Engineer: The target is a transcriptional regulator with this sequence: MSIEPAKYRAPALDKGLDILELLARQAQPMSMGAISQGIGRSRGEIFRMLQVLEERGYLTRDGEGDYVLTNRLFMLGMQQPQVQTITDAALPVMRRLADAIFQPCHLVAPSGDQIVVIAQMDVPSDLGLVVRPGHRRPLAHSTSGLVLFAFQQPEVQTRWLEQLDASDVPYNRAQFLRDAEQTRQAGYAMHASEAVVGVVDLTAPILQRGSATYTLTVPFIERRPELVGPQAALSALRAATAEISAGLH

The starting minibinder has this sequence: MVRKLGDKWTFEVVEQTATKVILRITDPYGDPAYLEVRYETNGDEVIEEVIEQFEELAREHEERVRQ

Predicted complex (target, then binder):
């Protein structure tokens, strides 16, 4: 039972991470006072963390003395072999997919009880949904999250449900599980977007060793006149994810 | 200006040029998504037509959910 703070907590590390995450969400320079308000800590509590983060090169000051993230977090992310491997396998295939179906597509990874977009391909058209890298949603409220969950081993699914149930984001658990079983049997999901009315998310898994490590989503918008219909787009999407999956061996 | 789209969504123009507009769409749960609309002329008319189309889609969606 961990009702009390765990005896292995590191408050200074928690504060430092909170600062980094706040700055990443706001995507703009912030004063010490604004950071203090944003994470609910006094200036005195965070001063030393800011000092360490700046000294270690995670933060710097702009011309007005406000704190801004450096490229250090980006460089740490790019050094991960998994990011390089998926990028190499997926981006050329995503380019071909988007061009072939006249719809954009985006690549999604799980992140705790959320999903995160890690890459996207746009297409020159008169109407399209742009989902930028770094975009996050609750896993239980995204078609990508549904597909990611549906293609996990049962032990992993149990852990994910514990995270979702502990989250303060409500969801219909019974419906989610029914949808996941249907998705597993179908091999994809085709669901109305919860994020944008009028968009249908076409989502298929990218599999490594039988489990979904990523998904690829086409946020499909009906066009007039119709160039590529949703069933043809779905077929192309499934071929694309199969190609990407094969490239990850 | 922020406008409501059905019960759940809001959207607003966040960028407009001579050839395109970007609408930010917000729902209760996730980060905003962005809809890009390209046009040659009459951007204000195109924006209004897109908004009206999505308002109708939102209304149809809510009616289906009731059933």
């Amino acid at each position: 039972m961990s009702i009390e703070p765990a005896k292995y907590r590191a408050p200074a590390l928690d504060k430092g991470l909170d600062i980094l995450e706040l700055l990443a969400r706001q995507a703009q320079p912030m004063s010490m006072g604004a950071i203090s308000q944003g994470i609910g800590r006094s200036r005195g509590e965070i001063f030393r963390m800011l000092q360490v983060l700046e000294e270690r090169g995670y933060l710097t000051r702009d011309g007005e003395g406000d704190y801004v993230l450096t490229n250090r977090l980006f460089m740490l992310g790019m050094q991960q072999p998994q990011v390089q491997t998926i990028t190499d396998a997926a981006l050329p295939v995503m380019r071909r997919l988007a061009d072939a179906i006249f719809q954009p597509c985006h690549l999604v990874a799980p992140s705790g009880d959320q999903i995160v977009v890690i890459a996207q391909m746009d297409v020159p058209s008169d109407l399209g949904l742009v989902v930028r890298p770094g975009h996050r949603r609750p896993l239980a409220h995204s078609t990508s999250g549904l597909v990611l969950f549906a293609f996990q081993q049962p032990e992993v699914q149990t852990r994910w449900l514990e995270q979702l149930d502990a989250s303060d984001v409500p969801y219909n658990r019974a419906q989610f599980l029914r949808d996941a079983e249907q998705t597993r049997q179908a091999g994809y999901a085709m669901h109305a977007s919860e994020a944008v009315v009028g968009v249908v998310d076409l989502t298929a898994p990218i599999l490594q060793r039988g489990s979904a490590t990523y998904t690829l989503t086409v946020p499909f918008i009906e066009r007039r006149p119709e160039l590529v219909g949703p069933q043809a787009a779905l077929s192309a999407l499934r071929a694309a994810t199969a190609e990407i999956s094969a490239g990850l061996h | 200006m922020v406008r409501k789209l059905g019960d759940k969504w809001t959207f607003e123009v966040v960028e407009q040029t001579a050839t395109k507009v970007i609408l930010r769409i917000t729902d209760p749960y996730g980060d905003p998504a962005y809809l890009e609309v390209r046009y040659e002329t009459n951007g204000d008319e195109v924006i209004e037509e897109v908004i009206e189309q999505f308002e109708e889609l939102a209304r149809e969606h809510e009616e289906r959910v009731r059933q």

Analyst: All structures and binding outcomes here are computed predictions, not measurements.

Engineer: What does A33N do on the binder's fourth strand?

Analyst: Predicted affinity is about the same. Ala33 only grazes the target's Leu129, Val130, His135 and Val196, whereas asparagine hydrogen-bonds to His135 and rests against Val196. However, the binder's Trp9 and Pro32 lose hydrogen bonds to target Glu194 and His135, respectively, which may cancel the gain. The starting design remains the incumbent.

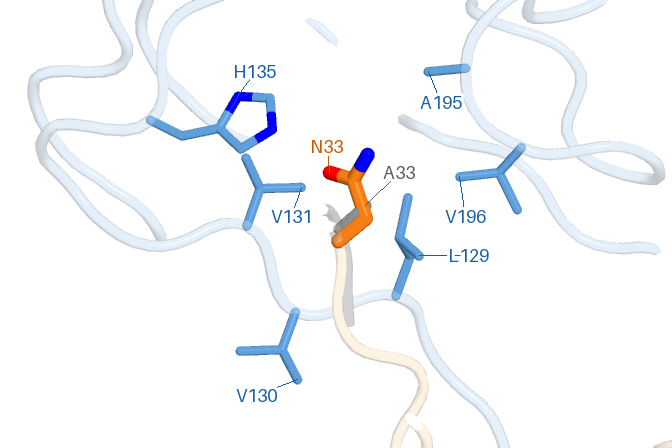
A33N is shown with the old side chain in gray, the new one in orange, and target residues including Leu129, His135 and Val196 in blue. Throughout, dashed lines are the polar contacts of just the one model drawn; the description keeps to bonds found in a majority of the models.

Engineer: And A58G, in the binder's helix?

Analyst: There is little change in predicted affinity. Ala58 sits against target Val197, which glycine hardly reaches. Meanwhile, binder Arg38 gains a salt bridge to target Asp122 and a hydrogen bond to the Ser125 backbone, possibly making up for the missing methyl group. The alanine stays.

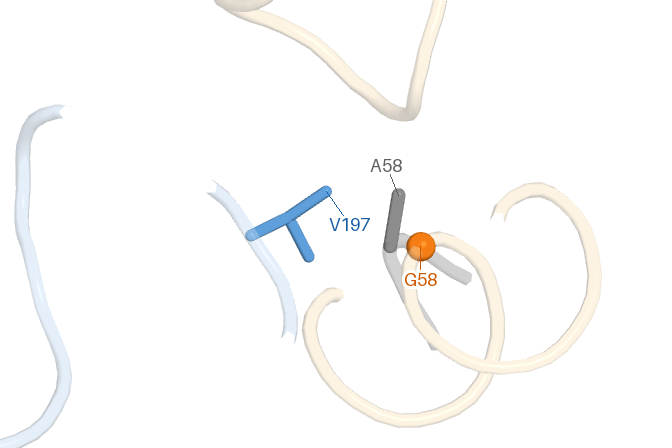
A58G is shown beside target Val197.

Engineer: How does the loop substitution E40T fare?

Analyst: This mutant has lower predicted affinity. Binder Glu40 has no consistent contact with the target, yet with threonine there is no reliable bound arrangement. The contacts do not explain the loss.

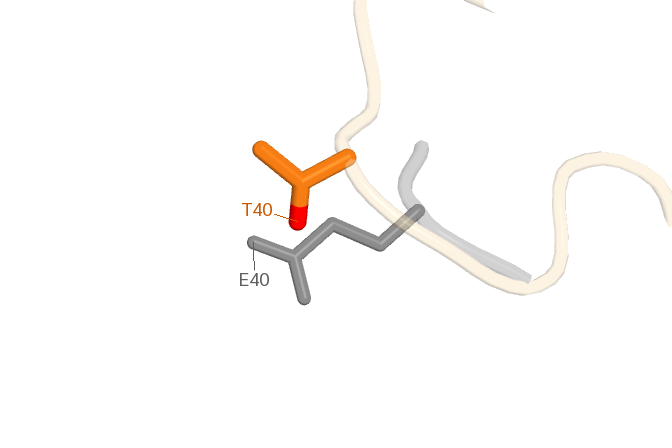
E40T is shown with no target residue near enough to draw.

Engineer: What about D31Y, in the loop before the fourth strand?

Analyst: Predicted affinity is far lower. Binder Asp31 lies against target His135 and Arg136, with both backbone and side chain hydrogen-bonded to the Arg136 backbone. The tyrosine mutant cannot be placed on the target with confidence. A bulky ring probably cannot reproduce the close polar fit of a short carboxylate.

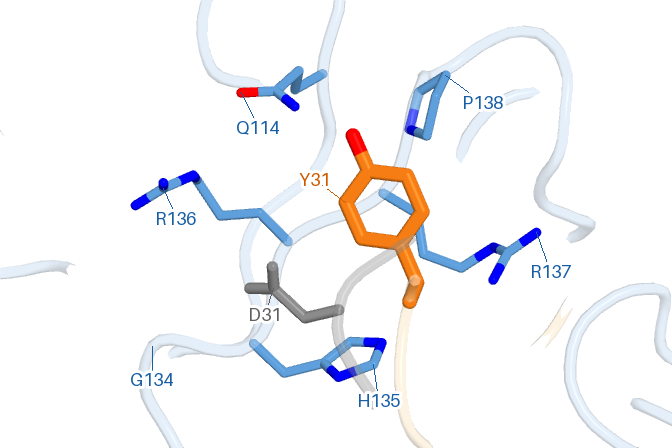
D31Y is overlaid on the incumbent's pose, near target His135, Arg136 and Arg137.

Engineer: Back on the fourth strand, what comes of Y34D?

Analyst: It leaves predicted affinity roughly level. Binder Tyr34 leans on target Arg132, and aspartate forms a salt bridge with that residue instead. Both keep the backbone hydrogen bond to target Val130. Charge attraction seems to be an even trade for ring packing, and the incumbent keeps its tyrosine.

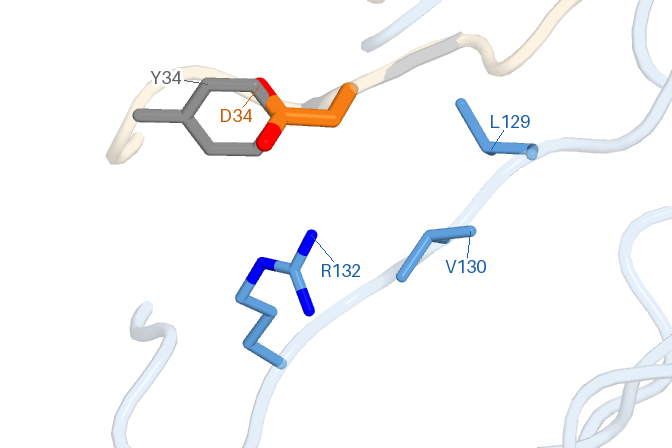
Y34D is shown with target Leu129, Val130 and Arg132.

Engineer: What happens when E36R reverses a charge on that strand?

Analyst: Predicted affinity is higher. Binder Glu36 puts a negative charge near the target's Asp122, and arginine turns that likely repulsion into a salt bridge. It also hydrogen-bonds to the backbones of target Val123 and Ser125 and to the Ser125 side chain, while preserving the backbone pairing with Gly128. These gains appear to outweigh binder Arg38's lost packing against target Asp126. The E36R mutant becomes the incumbent.

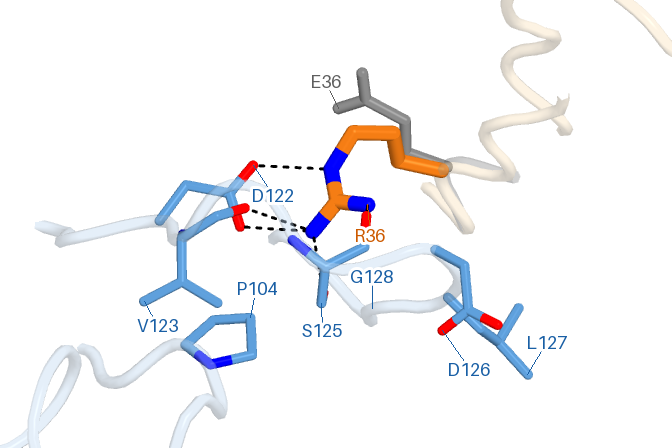
E36R is shown with target Asp122, Val123, Ser125 and Gly128.

Engineer: With Arg36 in place, what does Y34T do?

Analyst: It lowers predicted affinity. Threonine retains the backbone bond to target Val130 but gives up the contact with Arg132. A new hydrogen bond from binder Arg38 to the target's Val123 backbone does not make up the difference. Together with Y34D, this suggests that position 34 benefits from engaging Arg132, through either packing or charge.

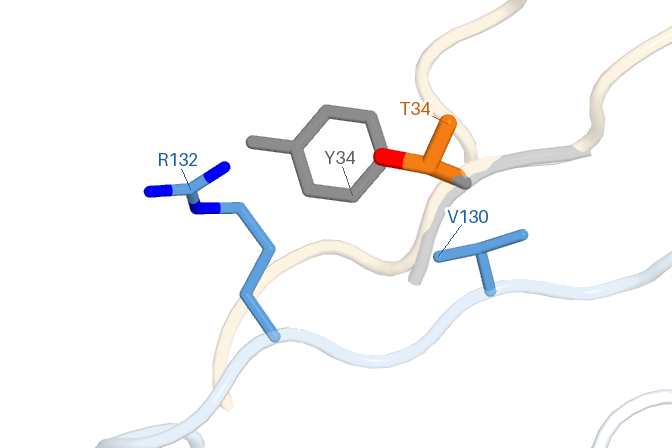
Y34T is shown beside target Val130 and Arg132.

Engineer: How does V37H, further along the strand, compare?

Analyst: Its predicted affinity is lower than the incumbent's. Binder Val37 just brushes target Asp126 and Leu127. Histidine makes fuller contact with Leu127, and binder Arg38 again reaches the target's Val123 backbone, so the contacts alone do not account for the drop. Placing a polar ring against leucine may carry a cost.

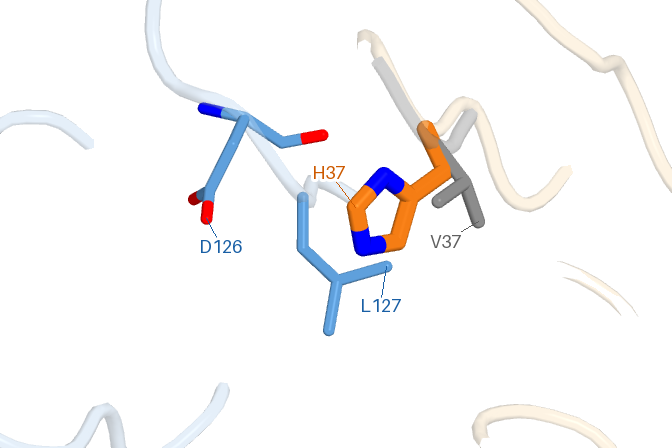
V37H is shown with target Asp126 and Leu127.

Engineer: And L35P, on the same strand?

Analyst: Predicted affinity is much lower. Binder Leu35 nestles against target Leu127 and Leu129, while the proline mutant has no dependable binding position. Proline lacks leucine's reach and restricts the backbone, so it probably both removes hydrophobic packing and distorts the strand that pairs with the target.

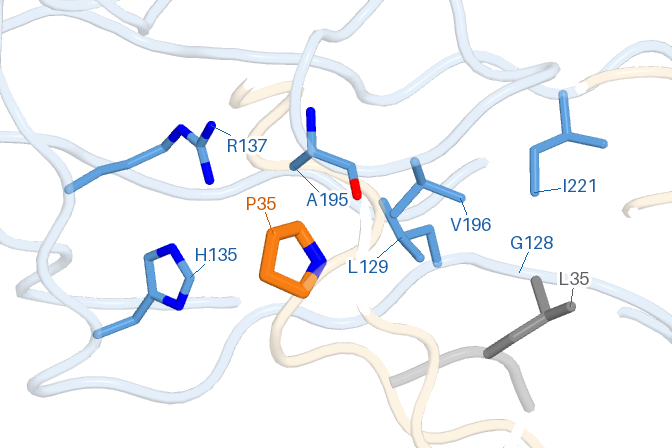
L35P is overlaid on the incumbent's pose, near target Gly128, Leu129, Val196 and Ile221.

Engineer: What does the charge reversal D27R do in the loop after the third strand?

Analyst: The result is lower predicted affinity. Binder Asp27 forms a salt bridge with target Arg137, whereas arginine brings two positive charges together. The mutant still touches target Ala195 and adds a hydrogen bond to its backbone, and binder Tyr29 and Arg38 gain hydrogen bonds too. The charge mismatch probably outweighs these additions.

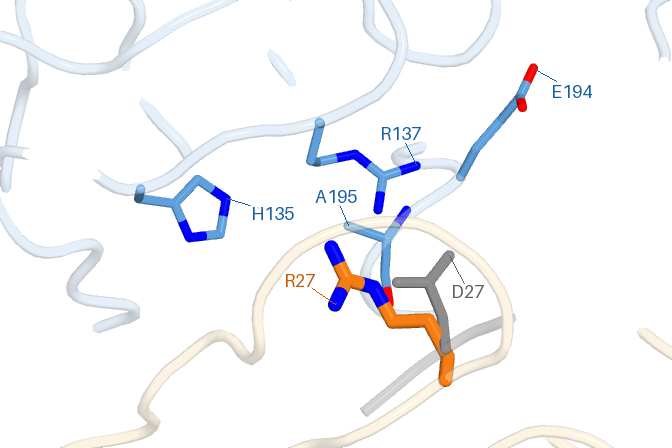
D27R is shown with target His135, Arg137, Glu194 and Ala195.

Engineer: Returning to position 35, what about L35Q?

Analyst: Predicted affinity falls far below the incumbent's. Leucine's packing against target Leu127 and Leu129 gives way to a complex too uncertain to interpret. Glutamine is similar in size and can sit in a strand, which points to its polar amide as a poor match for this hydrophobic patch.

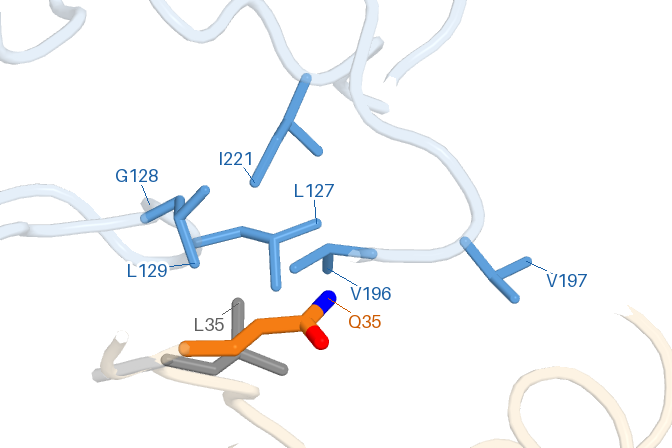
L35Q is shown with target Leu127, Leu129, Val196 and Ile221.

Engineer: How does R36K fare?

Analyst: Lysine gives lower predicted affinity. It keeps the salt bridge to target Asp122 and the backbone bond to Gly128, but loses arginine's hydrogen bonds to Val123 and Ser125. Binder Trp9 also loses contact with target Val196. Positive charge seems to be only part of arginine's value, since its branched tip can donate hydrogen bonds across a wider span.

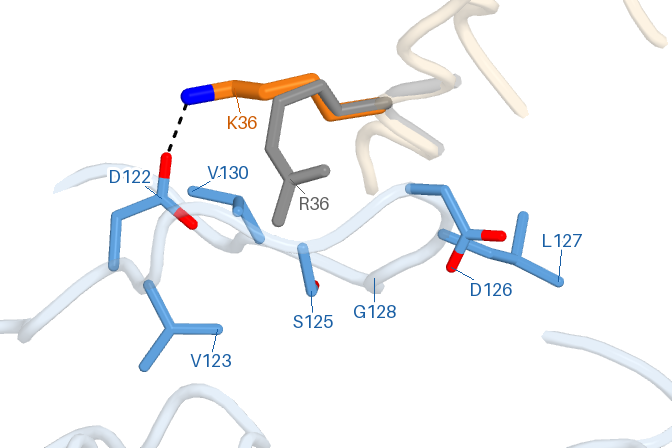
R36K is shown with target Asp122, Val123, Ser125 and Gly128.

Engineer: What is the outcome for L35V?

Analyst: This mutant's predicted affinity is far lower. Valine still meets target Leu127 but no longer reaches Leu129. Nearby, binder Trp9 and Ile25 lose their packing against target Val196, and Trp9 loses its bond to the Ala195 backbone, although binder Ala33 and Arg38 gain contacts. Hydrophobicity alone appears insufficient at position 35, where leucine's length and shape probably matter too.

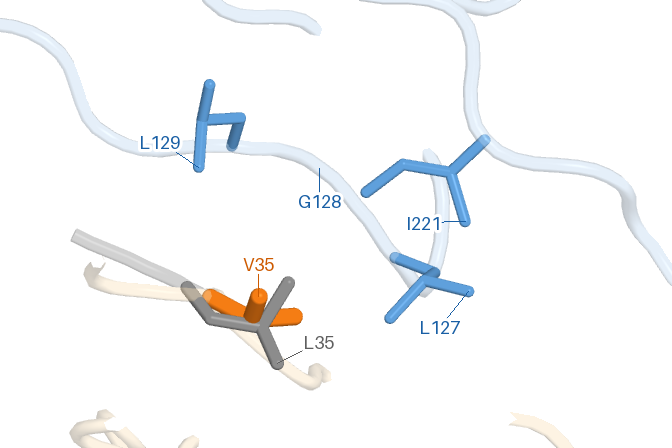
L35V is shown with target Leu127, Gly128, Leu129 and Ile221.

Engineer: In the helix, what does L57A do?

Analyst: It gives higher predicted affinity. In the incumbent, Leu57 only skims target Val197 and Gly198, whereas alanine settles against Val197. Along the binder's helix, Val50 now meets target Leu127, Gln53 hydrogen-bonds to the target's Glu222 backbone, and Phe54 reaches target Ile221. The smaller side chain may let the helix seat more closely. The new incumbent carries E36R and L57A.

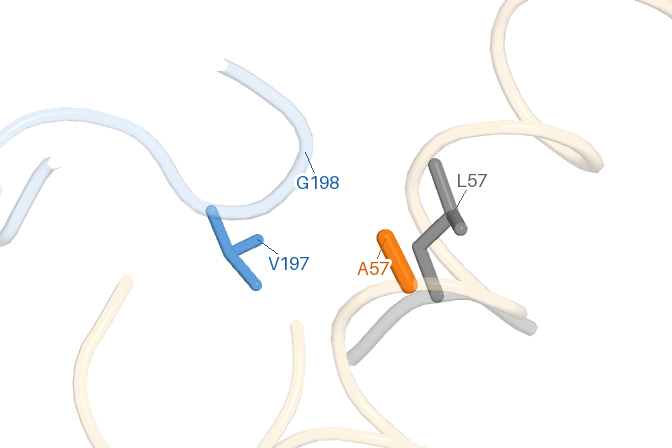
L57A is shown beside target Val197 and Gly198.

Engineer: And E62D, further along the helix?

Analyst: Predicted affinity is higher with aspartate. Neither residue makes a lasting contact with the target, and the charge is unchanged, so the interface offers no explanation. E62D joins E36R and L57A in the incumbent.

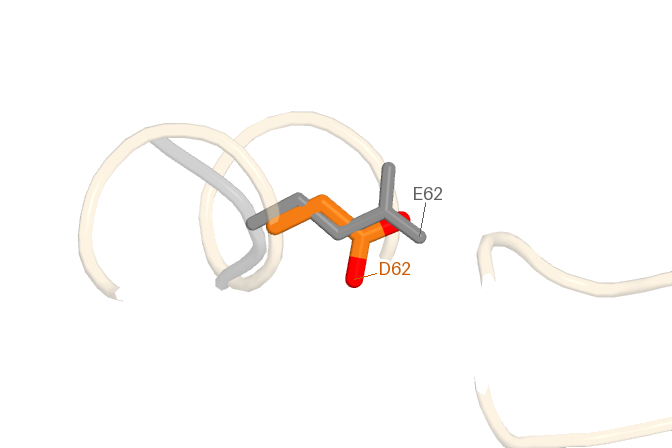
E62D is shown with no target residue close enough to include.

Engineer: What happens with A57M?

Analyst: Predicted affinity is sharply lower. Methionine lies against target Gly198, where alanine's partner is Val197. Binder Phe54 loses contact with target Val196 and Gly198, and binder Asp27 loses its packing against target Ala195. With both leucine and methionine trailing alanine, a large side chain here probably props the helix away from the target's loop.

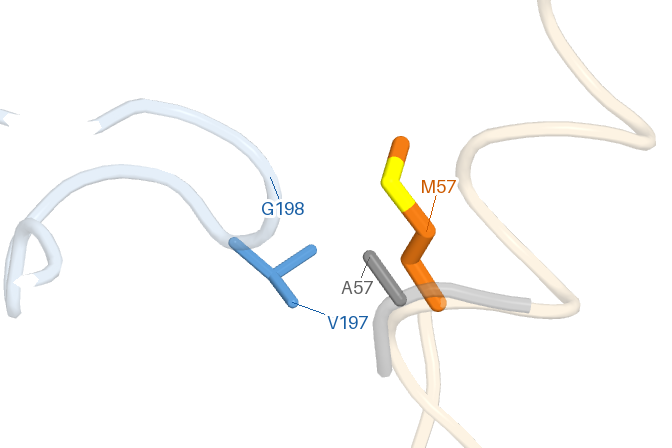
A57M is shown beside target Val197 and Gly198.

Engineer: How does R36Y compare with the incumbent?

Analyst: It comes out lower in predicted affinity. Tyrosine preserves the backbone bond to target Gly128 and rests on Val130, but forfeits the salt bridge to Asp122 and the hydrogen bonds to Val123 and Ser125. Although binder Arg38 picks up a salt bridge to Asp122, this apparently cannot replace Arg36's polar network.

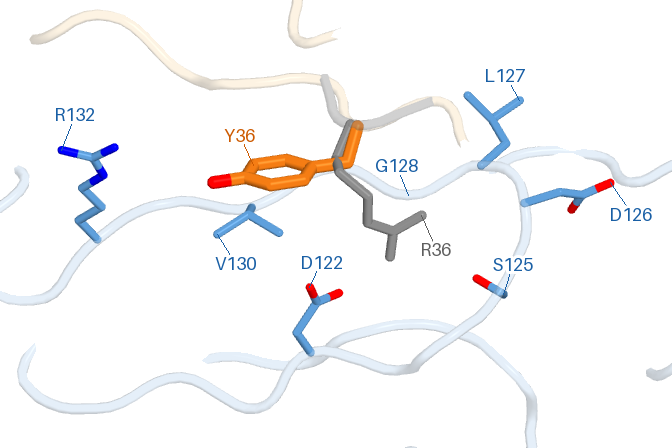
R36Y is shown with target Asp122, Ser125, Gly128 and Val130.

Engineer: What about I25Y, on the third strand?

Analyst: The substitution lowers predicted affinity. Isoleucine and tyrosine both contact target Val196, so the contacts leave the cause open. The larger, more polar ring may simply fit less well. Ile25 stays.

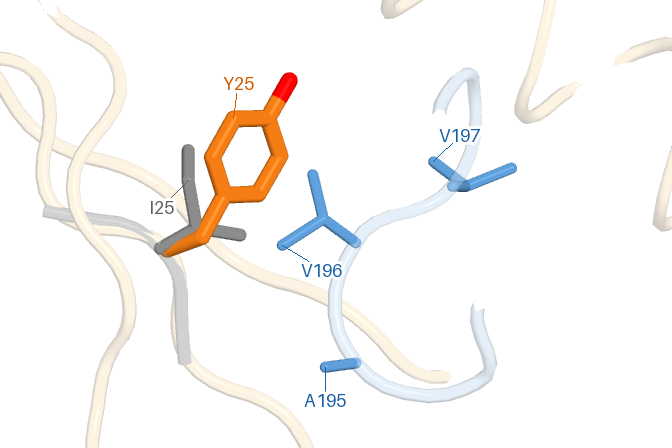
I25Y is shown with target Ala195, Val196 and Val197.

Engineer: Which design is best overall?

Analyst: It is the mutant carrying E36R, L57A and E62D, with far higher predicted affinity than the start and a confidently modelled interface. Its sequence is: MVRKLGDKWTFEVVEQTATKVILRITDPYGDPAYLRVRYETNGDEVIEEVIEQFEEAAREHDERVRQ

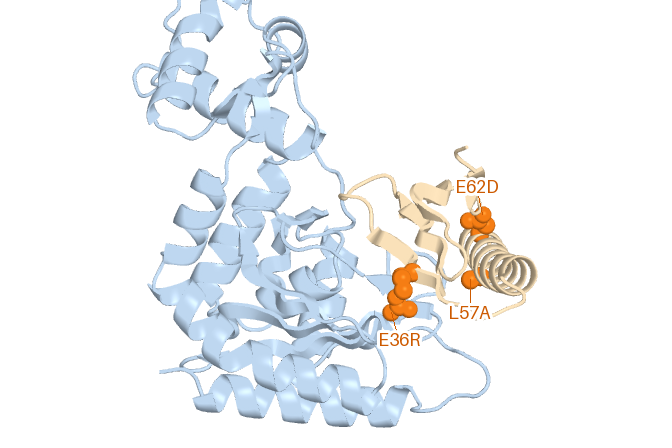
The whole final complex is shown with the target in pale blue, the binder in pale orange, and the E36R, L57A and E62D side chains as orange spheres.

Engineer: What does this target want from a binder?

Analyst: The predictions favor a binder strand whose backbone, at positions 34, 36 and 38, pairs with target Val130, Gly128 and Asp126. On that strand, they favor leucine at 35, against target Leu129, and arginine at 36, which complements target Asp122 and hydrogen-bonds to the adjoining loop. Position 34 appears to need a side chain that engages target Arg132, as tyrosine and aspartate do.

In the binder's loop, they favor aspartate at 27, opposite target Arg137, and at 31, against the target's Arg136 backbone. Binder Tyr29 covers target Pro138, His141 and Val169. The target's loop from Glu194 to Gly198 is held by binder Trp9, Ile25 and Phe54, with small residues at 57 and 58. The roles of Trp9, Tyr29 and Phe54 rest on modelled contacts alone. Away from the target, Glu40 and Asp62 are preferred for unclear reasons.

The predictions argue against like charges facing target Asp122 or Arg137, bulky replacements at binder positions 25, 31 and 57, histidine at 37, and proline or a shorter or polar side chain at 35. They reward matching charge and a close fit more consistently than extra contacts.